Client: A tyrosine on one of the target's strands meets two helices of my 93-residue minibinder at once. The target is a DUF3127 domain-containing protein from Bacteroidota.

Target sequence: MAMDISGVVVALLPLQSGQGKSGNAWKKQEFILETPGQFPKKVCLSLWGEKVDENRVTIGEKITASINLESREYNNRWYTEARVWKITRSGNTGNNQTPPTDDFIPESGGSDDLPF

Starting binder: ESLEERLIRLLRRVARKAGSEEAVEEVRDLLEAYEKDDPEEYYRILEITIEHLINYAKPSVSDAKRLARRLRKAGYLYLALMIEEYIRKEEAQ

In silico complex, binder last:
Amino acid sequence: MAMDISGVVVALLPLQSGQGKSGNAWKKQEFILETPGQFPKKVCLSLWGEKVDENRVTIGEKITASINLESREYNNRWYTEARVWKITRSGNTGNNQTPPTDDFIPESGGSDDLPF
Amino acid sequence: ESLEERLIRLLRRVARKAGSEEAVEEVRDLLEAYEKDDPEEYYRILEITIEHLINYAKPSVSDAKRLARRLRKAGYLYLALMIEEYIRKEEAQ
């Protein structure tokens, strides 16, 4: 099941990296995507491991991020992460992956059929 | 001893000095995530602990500065920036 979110990269959070107890290196890059439309929303997306190197984003870029949502519970609260597994760039109008194949798109304000 | 282990020890000390039993328990969970070699859980708990400290326990500026330096040394620049912002707000009052 694919979940995609589109927007403009408006911020990069500092890269985080460390080593686990066994010595395995890990890294995490978070960035903020601002969705288009009349009521823009900001969403924090994360890249882990090699995906950080494979999917470098820059502020000002317009992208579509394919994400997986996963939540973990801690202290009776659920924390949700939007983890990016693929980034698609419209270097030449490549934003026609699927939606225009539909026959009608009655979006107005609600075109963020997006998760939140 | 690794940079992560030093960070965990400092966090425990700061949480205890601030009198926050919840933060001390969070640091215990952080150590467990480290021992399990689970970086996602580790980072999540670390971020929660930092937020708890700056929003509720309110450590001294001296302890916060020490923590920010240790976070930078361990590579947690975003979390260090959060504490440095807390320090700036406390010093501006």
């Amino acid at each position: 099941m694919a979940m995609d979110i589109s927007g403009v990269v408006v911020a990069l959070l500092p890269l985080q990296s460390g080593q686990g107890k066994s010595g395995n290196a890990w890294k995490k890059q978070e960035f903020i995507l601002e969705t288009p439309g009349q009521f823009p929303k900001k969403v924090c997306l994360s890249l882990w491991g090699e995906k950080v190197d494979e999917n470098r984003v820059t502020i000002g870029e317009k992208i579509t991020a394919s994400i997986n949502l996963e939540s973990r519970e801690y202290n009776n609260r659920w924390y949700t992460e939007a983890r990016v597994w693929k980034i698609t760039r419209s270097g030449n109008t490549g934003n026609n992956q699927t939606p225009p194949t539909d026959d009608f798109i009655p979006e107005s304000g609600g075109s963020d059929d997006l998760p939140f | 001893e690794s940079l992560e282990e030093r960070l965990i020890r400092l966090l425990r000390r700061v949480a205890r000095k601030a009198g926050s039993e919840e933060a001390v328990e969070e640091v215990r969970d952080l150590l467990e995530a480290y021992e399990k070699d689970d970086p996602e859980e580790y980072y999540r708990i670390l971020e929660i602990t930092i937020e708890h400290l700056i929003n509720y326990a309110k450590p001294s500026v001296s302890d916060a500065k020490r923590l920010a330096r240790r976070l930078r040394k361990a590579g947690y620049l975003y979390l260090a920036l959060m504490i440095e912002e807390y320090i700036r707000k406390e010093e501006a009052q």

What does p.Asp29His do in the binder's second helix?

Consultant: Every structure and binding effect here is a computed estimate that only experiments could confirm. Asp29 lies against target Tyr74 and hydrogen-bonds to it. The variant ranks worse, so aspartate stays. No reliable pose emerges with histidine, leaving loss of that bond only a possible cause.

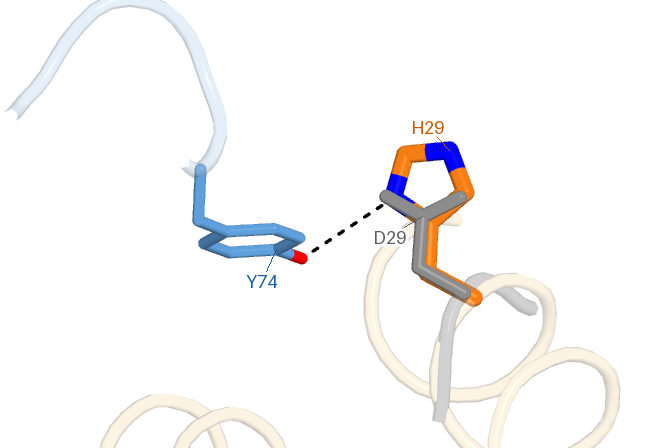
The p.Asp29His change beside target Tyr74, with the old side chain gray, the new one orange and the target's residues blue. Dashes in these pictures mark polar contacts in a single prediction; only those that persist from model to model count as bonds in the text.

Client: And p.Glu26Ile, in the same helix?

Consultant: Glu26 also rests on target Tyr74. This change is predicted to strengthen binding greatly, making the variant the parent for subsequent changes. Isoleucine keeps the contact, and binder Glu22 now touches that ring and hydrogen-bonds to target Tyr79. A nonpolar neighbor probably suits the aromatic surface better than a carboxylate.

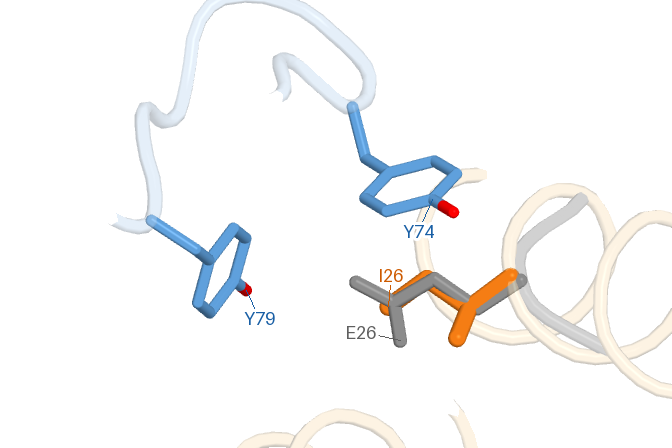
The p.Glu26Ile change near target Tyr74 and Tyr79, with the old binder overlaid on the new pose.

Client: What about p.Ile26Asp?

Consultant: Ile26 sits against target Tyr74. With aspartate the variant ranks far worse and is dropped. Its placement is uncertain, but both acids trail isoleucine, consistent with a hydrophobic preference.

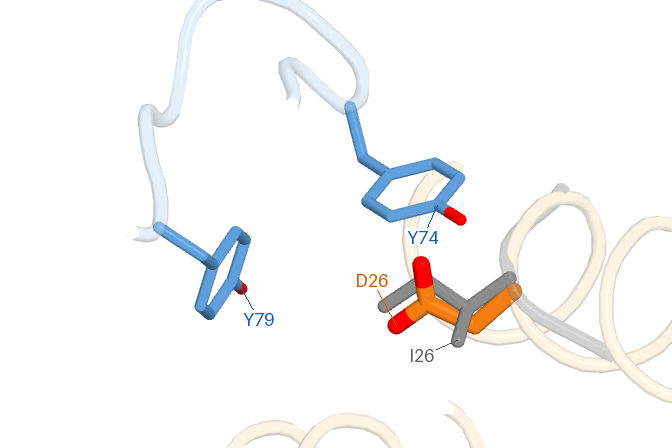
The p.Ile26Asp variant superimposed on the earlier pose, near target Tyr74 and Tyr79.

Client: How does p.Asp37Lys fare?

Consultant: From a loop, Asp37 touches target Lys21 and hydrogen-bonds to its backbone and to both backbone and side chain of target Ser22. Lysine is predicted to diminish binding sharply, so the parent stands. It finds no stable partner, and binder Glu22 and Tyr34 lose hydrogen bonds to the target. This target loop seems to need a short acceptor, whereas lysine is a long donor.

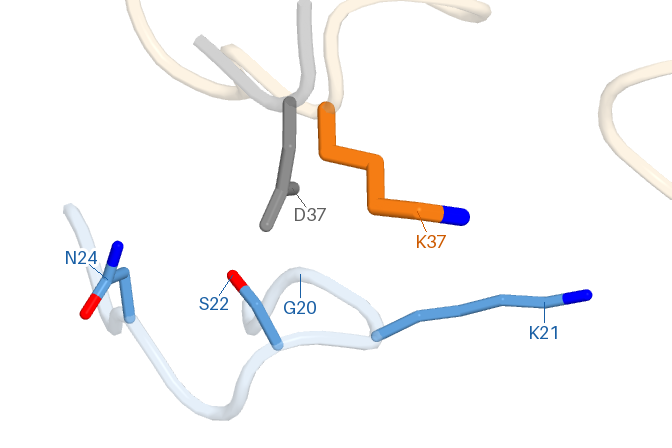
The p.Asp37Lys change beside target Gly20, Lys21, Ser22 and Asn24.

Client: What happens with p.Tyr43His, in the third helix?

Consultant: Tyr43 nestles among target Gln16, Trp26, Lys28 and Trp48, hydrogen-bonding to the glutamine. The variant is expected to be a weaker binder and is set aside. Histidine retains the bond and both tryptophans but loses the other packing, suggesting its ring fills the site less well.

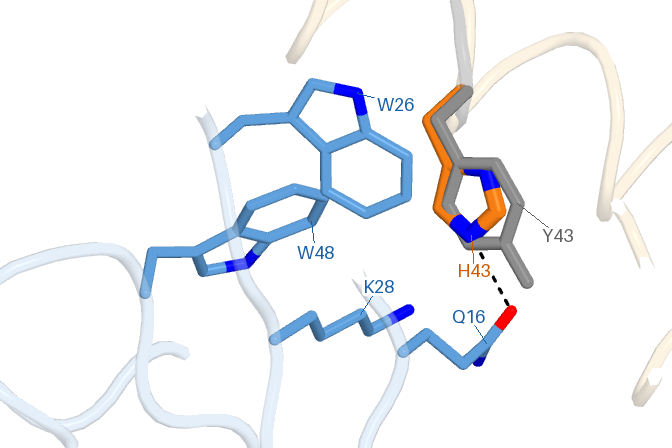
The p.Tyr43His change among target Gln16, Trp26, Lys28 and Trp48.

Client: And next door, p.Arg44Leu?

Consultant: Arg44 contacts target Trp48 and forms a salt bridge with target Glu81. Leucine is predicted to boost binding and joins the parent. The pose shifts: Leu44 meets target Arg72 and Tyr79, binder Glu35 pairs with target Lys21, and binder Glu22 loses its contacts. Nonpolar packing may be worth more here than the former bridge, particularly beside a positive target residue.

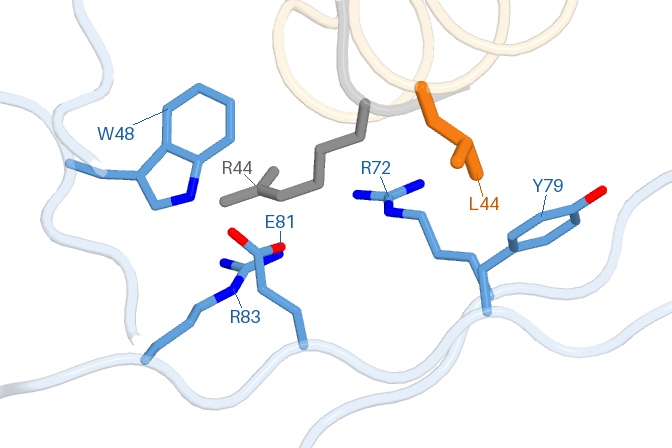
The p.Arg44Leu change amid target Trp48, Arg72, Tyr79, Glu81 and Arg83.

Client: What does p.Glu40Leu do?

Consultant: Glu40, early in that helix, touches target Trp48 and bridges to target Arg72 and Arg83, but lies near the target's negative Glu70. The variant ranks about the same, so glutamate stays. Leucine rests on Trp48 and Arg83; nonpolar contact and relief from repulsion may offset the lost bridges.

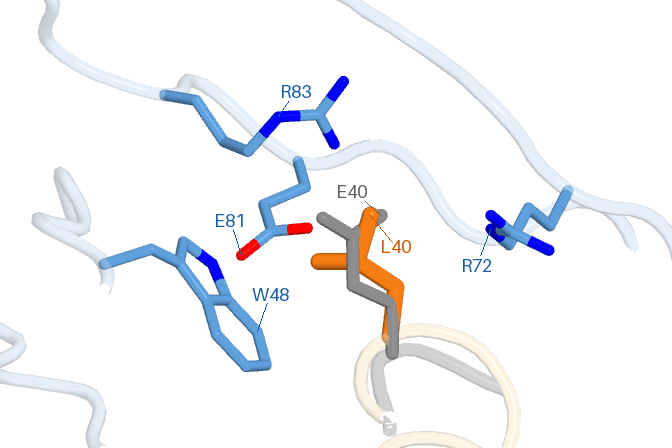
The p.Glu40Leu change facing target Trp48, Arg72, Glu81 and Arg83.

Client: And p.Glu40Gly?

Consultant: This replaces the same arginine-paired glutamate. Predicted binding is essentially unchanged, and the parent remains. Glycine only grazes target Trp48, Arg72 and Arg83, while binder Pro39 gains contact with the tryptophan. Apparently none of these side chains adds much net benefit.

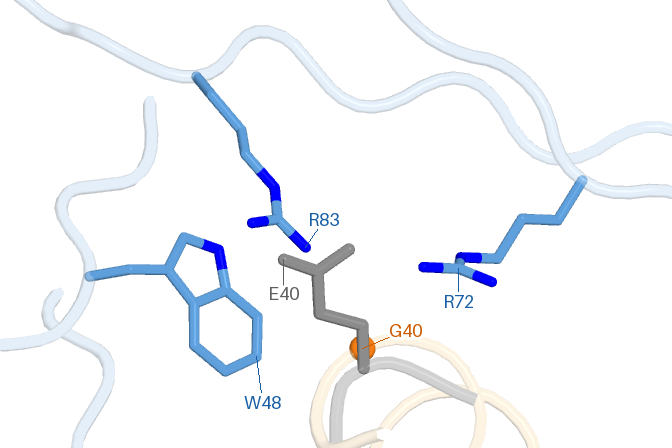
The p.Glu40Gly change near target Trp48, Arg72 and Arg83.

Client: What about p.Glu4Leu, in the first helix?

Consultant: Glu4 just brushes target Gly18 and Gln19. The change is predicted to weaken binding greatly and is not kept. Leucine has no lasting contact, and binder Tyr78 loses target Leu13. The contacts do not explain so large an effect.

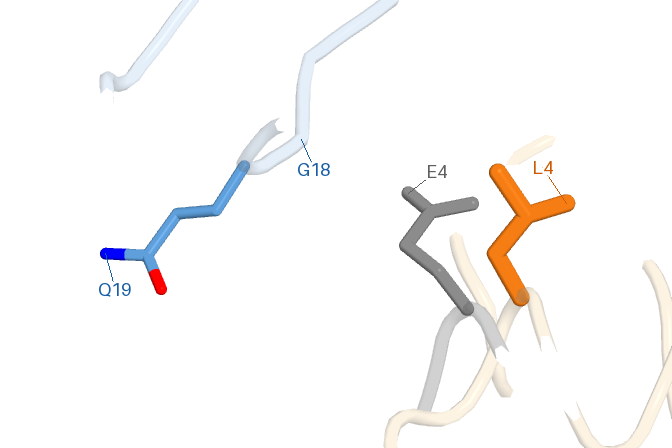
The p.Glu4Leu change beside target Gly18 and Gln19.

Client: And p.Leu79Phe, in the fifth helix?

Consultant: Leu79 scarcely reaches target Gln16. This variant ranks better and becomes the parent. Phenylalanine lies against that glutamine, which also gains contact with binder Tyr76 and a hydrogen bond from binder Leu77's backbone. Binder Tyr43 now touches target Trp48. The larger ring may help seat the whole neighborhood.

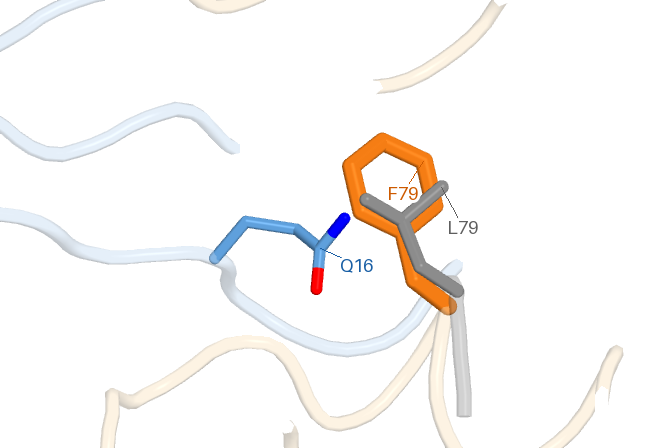
The p.Leu79Phe change next to target Gln16.

Client: What if p.Ile45Val comes with p.Ala74Val?

Consultant: Ile45, in the third helix, leans on target Tyr74; Ala74, in the fourth, skims target Ser17 and Gly18. The pair ranks level with the parent, and neither is adopted. Val45 still meets the tyrosine and Val74 only brushes the serine, so these modest size changes seem tolerated together.

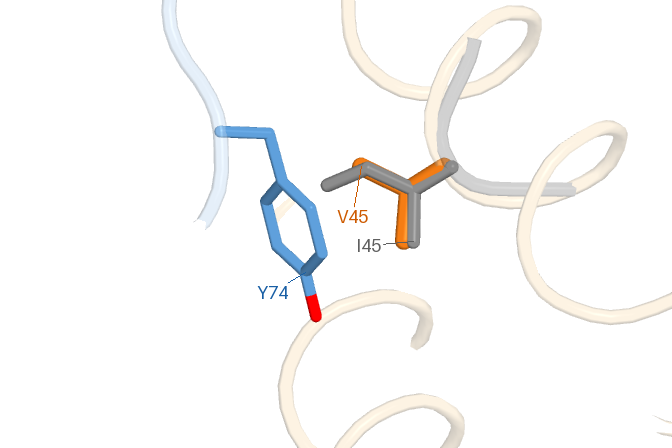
The p.Ile45Val change beside target Tyr74.

Client: How about p.Glu4Arg?

Consultant: In this parent, Glu4 hydrogen-bonds to the backbone of target Gln19. The variant is expected to be a much weaker binder, so glutamate remains. Arginine also bonds to that backbone, but binder Tyr42 loses target Trp26 and binder Tyr76 loses target Ser17. Taken with leucine, this hints that the negative charge matters, though the mechanism is unclear.

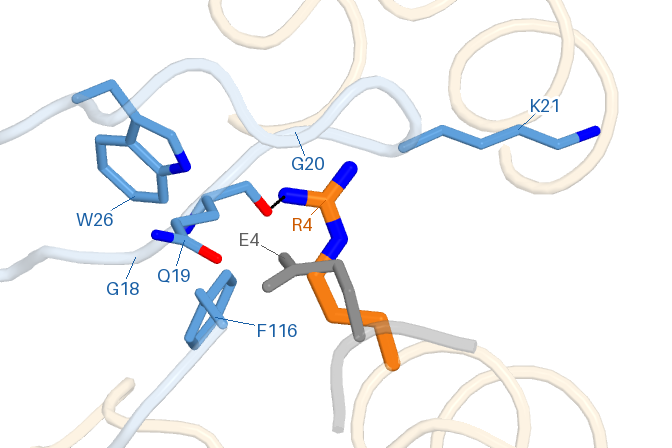
The p.Glu4Arg change with target Gly18, Gln19, Gly20, Lys21, Trp26 and Phe116.

Client: And p.Asp37Asn together with p.Tyr43Trp?

Consultant: Asp37 holds the target's Gly20 to Ser22 stretch, while Tyr43 occupies its site between glutamine, lysine and tryptophans. The combination ranks worse and is discarded. Asn37 keeps only the bond to target Lys21's backbone. Trp43 spreads to target Ser17 and Lys27 but forfeits the hydrogen bond to target Gln16. Lost polar contacts may outweigh broader packing, though either change could be responsible.

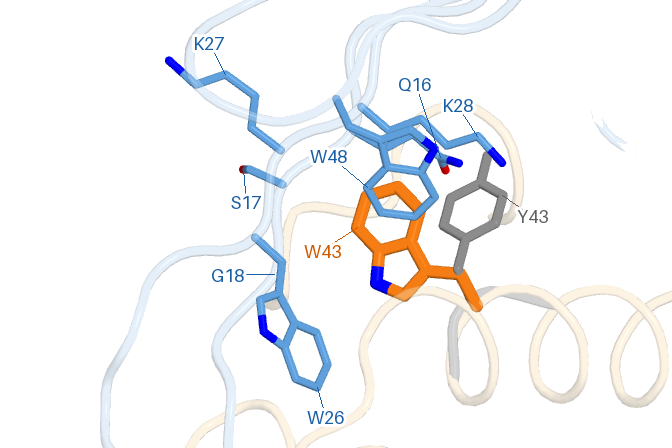
The p.Tyr43Trp change among target Gln16, Ser17, Trp26, Lys27, Lys28 and Trp48.

Client: What of p.Glu41Lys with p.Tyr76Leu?

Consultant: Glu41, in the third helix, hardly touches target Arg72, and loop residue Tyr76 covers target Gln16, Ser17 and Trp26. Together the changes are predicted to strengthen binding, and both enter the parent. Lys41 remains marginal and Leu76 contacts only the glutamine. Binder Glu4 gains packing against target Gln19, while binder Glu35 loses its salt bridge. These contacts offer no clear explanation, and neither change can be credited alone.

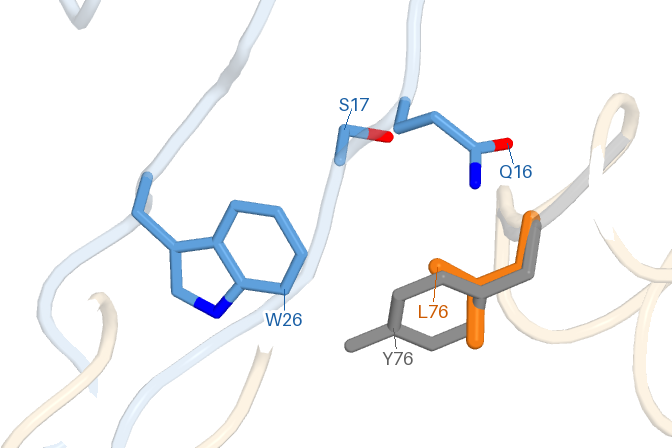
The p.Tyr76Leu change near target Gln16, Ser17 and Trp26, with the old binder overlaid on the new pose.

Client: How do p.Tyr43Arg and p.Leu76Ile fare together?

Consultant: Both old residues touch target Gln16, with Tyr43 also against target Trp26, Lys28 and Trp48. Binding is predicted to diminish greatly, so the parent holds. Arg43 bridges to target Glu30 but brings positive charge near Lys28. Ile76 merely grazes target Ser17, and binder Gly75 and Leu77 lose their backbone hydrogen bonds to the target. Repulsion, a loop disturbed by isoleucine's branching, or both could contribute.

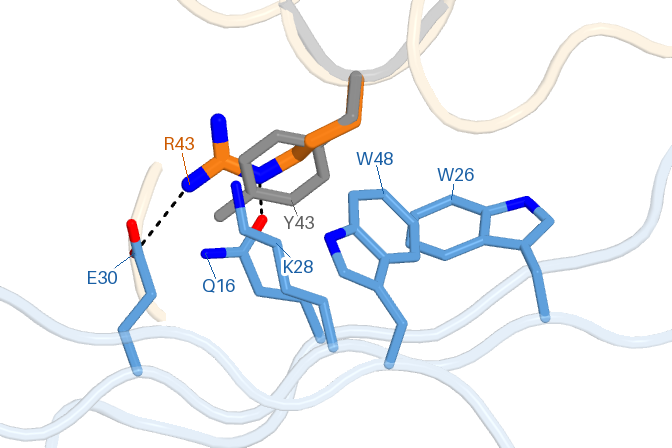
The p.Tyr43Arg change amid target Gln16, Trp26, Lys28, Glu30 and Trp48.

Client: And p.Ile50Arg with p.Lys89Gly?

Consultant: These sit in the third and fifth helices, without persistent target contacts. The variant ranks far worse and is left behind. Neither replacement engages the target, yet the pose moves, and binder Tyr43 and Gly75 lose hydrogen bonds to target Gln16 and Ser17. Swapping a hydrophobe for a charge, or putting flexible glycine in a helix, might disturb the binder's fold.

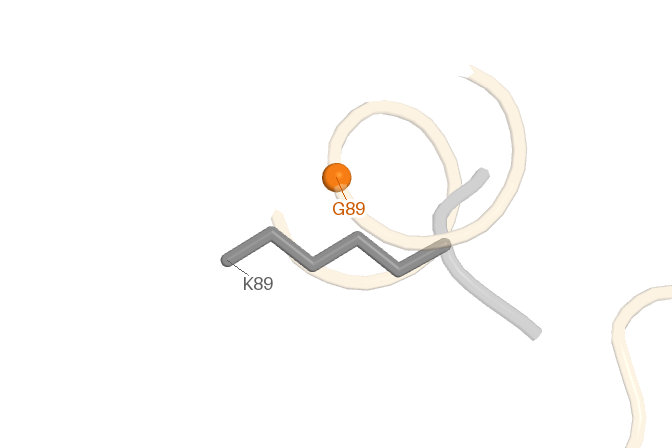
The p.Lys89Gly change, with the old binder overlaid on the new pose and no target residue near enough to draw.

Client: What does p.Leu44Glu do?

Consultant: Leu44 lies against target Arg72 and Tyr79. Glutamate is predicted to weaken binding markedly, so leucine stays. In a shifted pose, it bridges to the arginine but leaves the tyrosine and approaches the target's negative Glu81. Both charged residues trail leucine here, perhaps because each meets a like charge on this mixed surface.

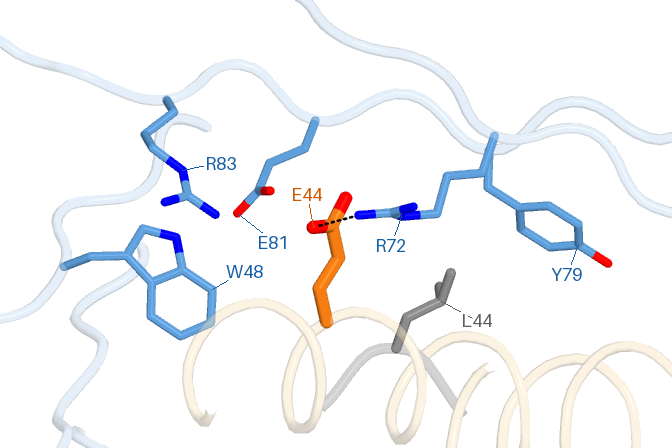
The p.Leu44Glu change amid target Trp48, Arg72, Tyr79, Glu81 and Arg83.

Client: And p.Phe79Thr?

Consultant: In the current parent, Phe79 only lightly touches target Gln16. The threonine variant is expected to be a weaker binder and is not retained. Its own contact is similarly faint, but binder Tyr43 loses target Trp48, and binder Leu76 trades target Gln16 for Trp26. Phenylalanine's advantage over both smaller residues may lie in supporting its neighbors.

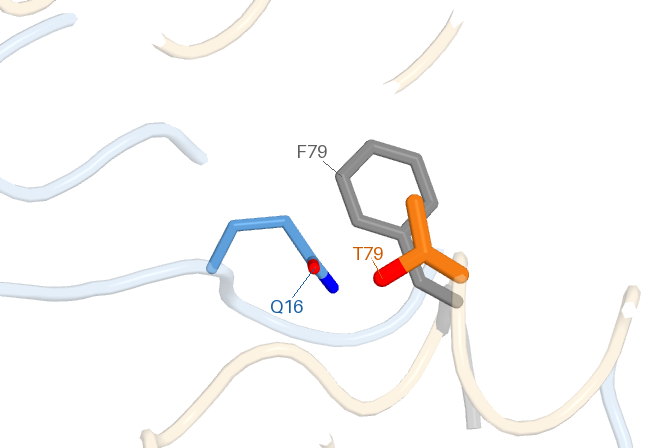
The p.Phe79Thr change next to target Gln16.

Client: Which design comes out best overall?

Consultant: The one carrying p.Glu26Ile, p.Glu41Lys, p.Arg44Leu, p.Tyr76Leu and p.Leu79Phe. It ranks far better than the start, and its interface is predicted with confidence.

Final binder: ESLEERLIRLLRRVARKAGSEEAVEIVRDLLEAYEKDDPEKYYLILEITIEHLINYAKPSVSDAKRLARRLRKAGLLYFALMIEEYIRKEEAQ

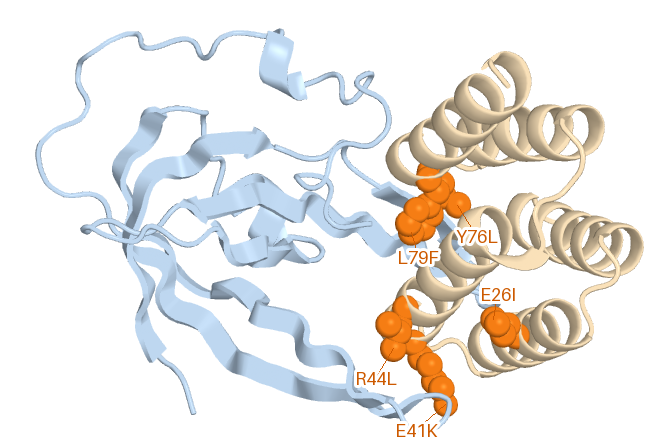
The whole final complex, with the target pale blue, the binder pale orange and side chains that differ from the start as orange spheres.

Client: So what does this target want from a binder?

Consultant: The predictions favor nonpolar packing around target Tyr74 and Tyr79, supplied by binder Leu44, Ile45 and Ile48, with a hydrogen bond from binder Asp29. They also favor isoleucine over acids at binder position 26, although it is not among the final contacts. Binder Asp37 provides a short acceptor for the target's Lys21 and Ser22 loop, and binder Tyr43 combines aromatic packing on target Trp26 and Trp48 with a bond to target Gln16. The binder's backbone from Gly75 to Tyr78 bonds to target Gln16 and Ser17, probably helped by bulky binder Phe79. Binder Lys41 and Leu76 are supported only as a pair, while position 40 is tolerant despite its salt bridges.

Within the binder, the predictions argue against charge at 44, lysine at 37, histidine at 29 or 43, smaller residues at 79, and replacing Glu4. They also suggest caution with helix positions that never touch the target.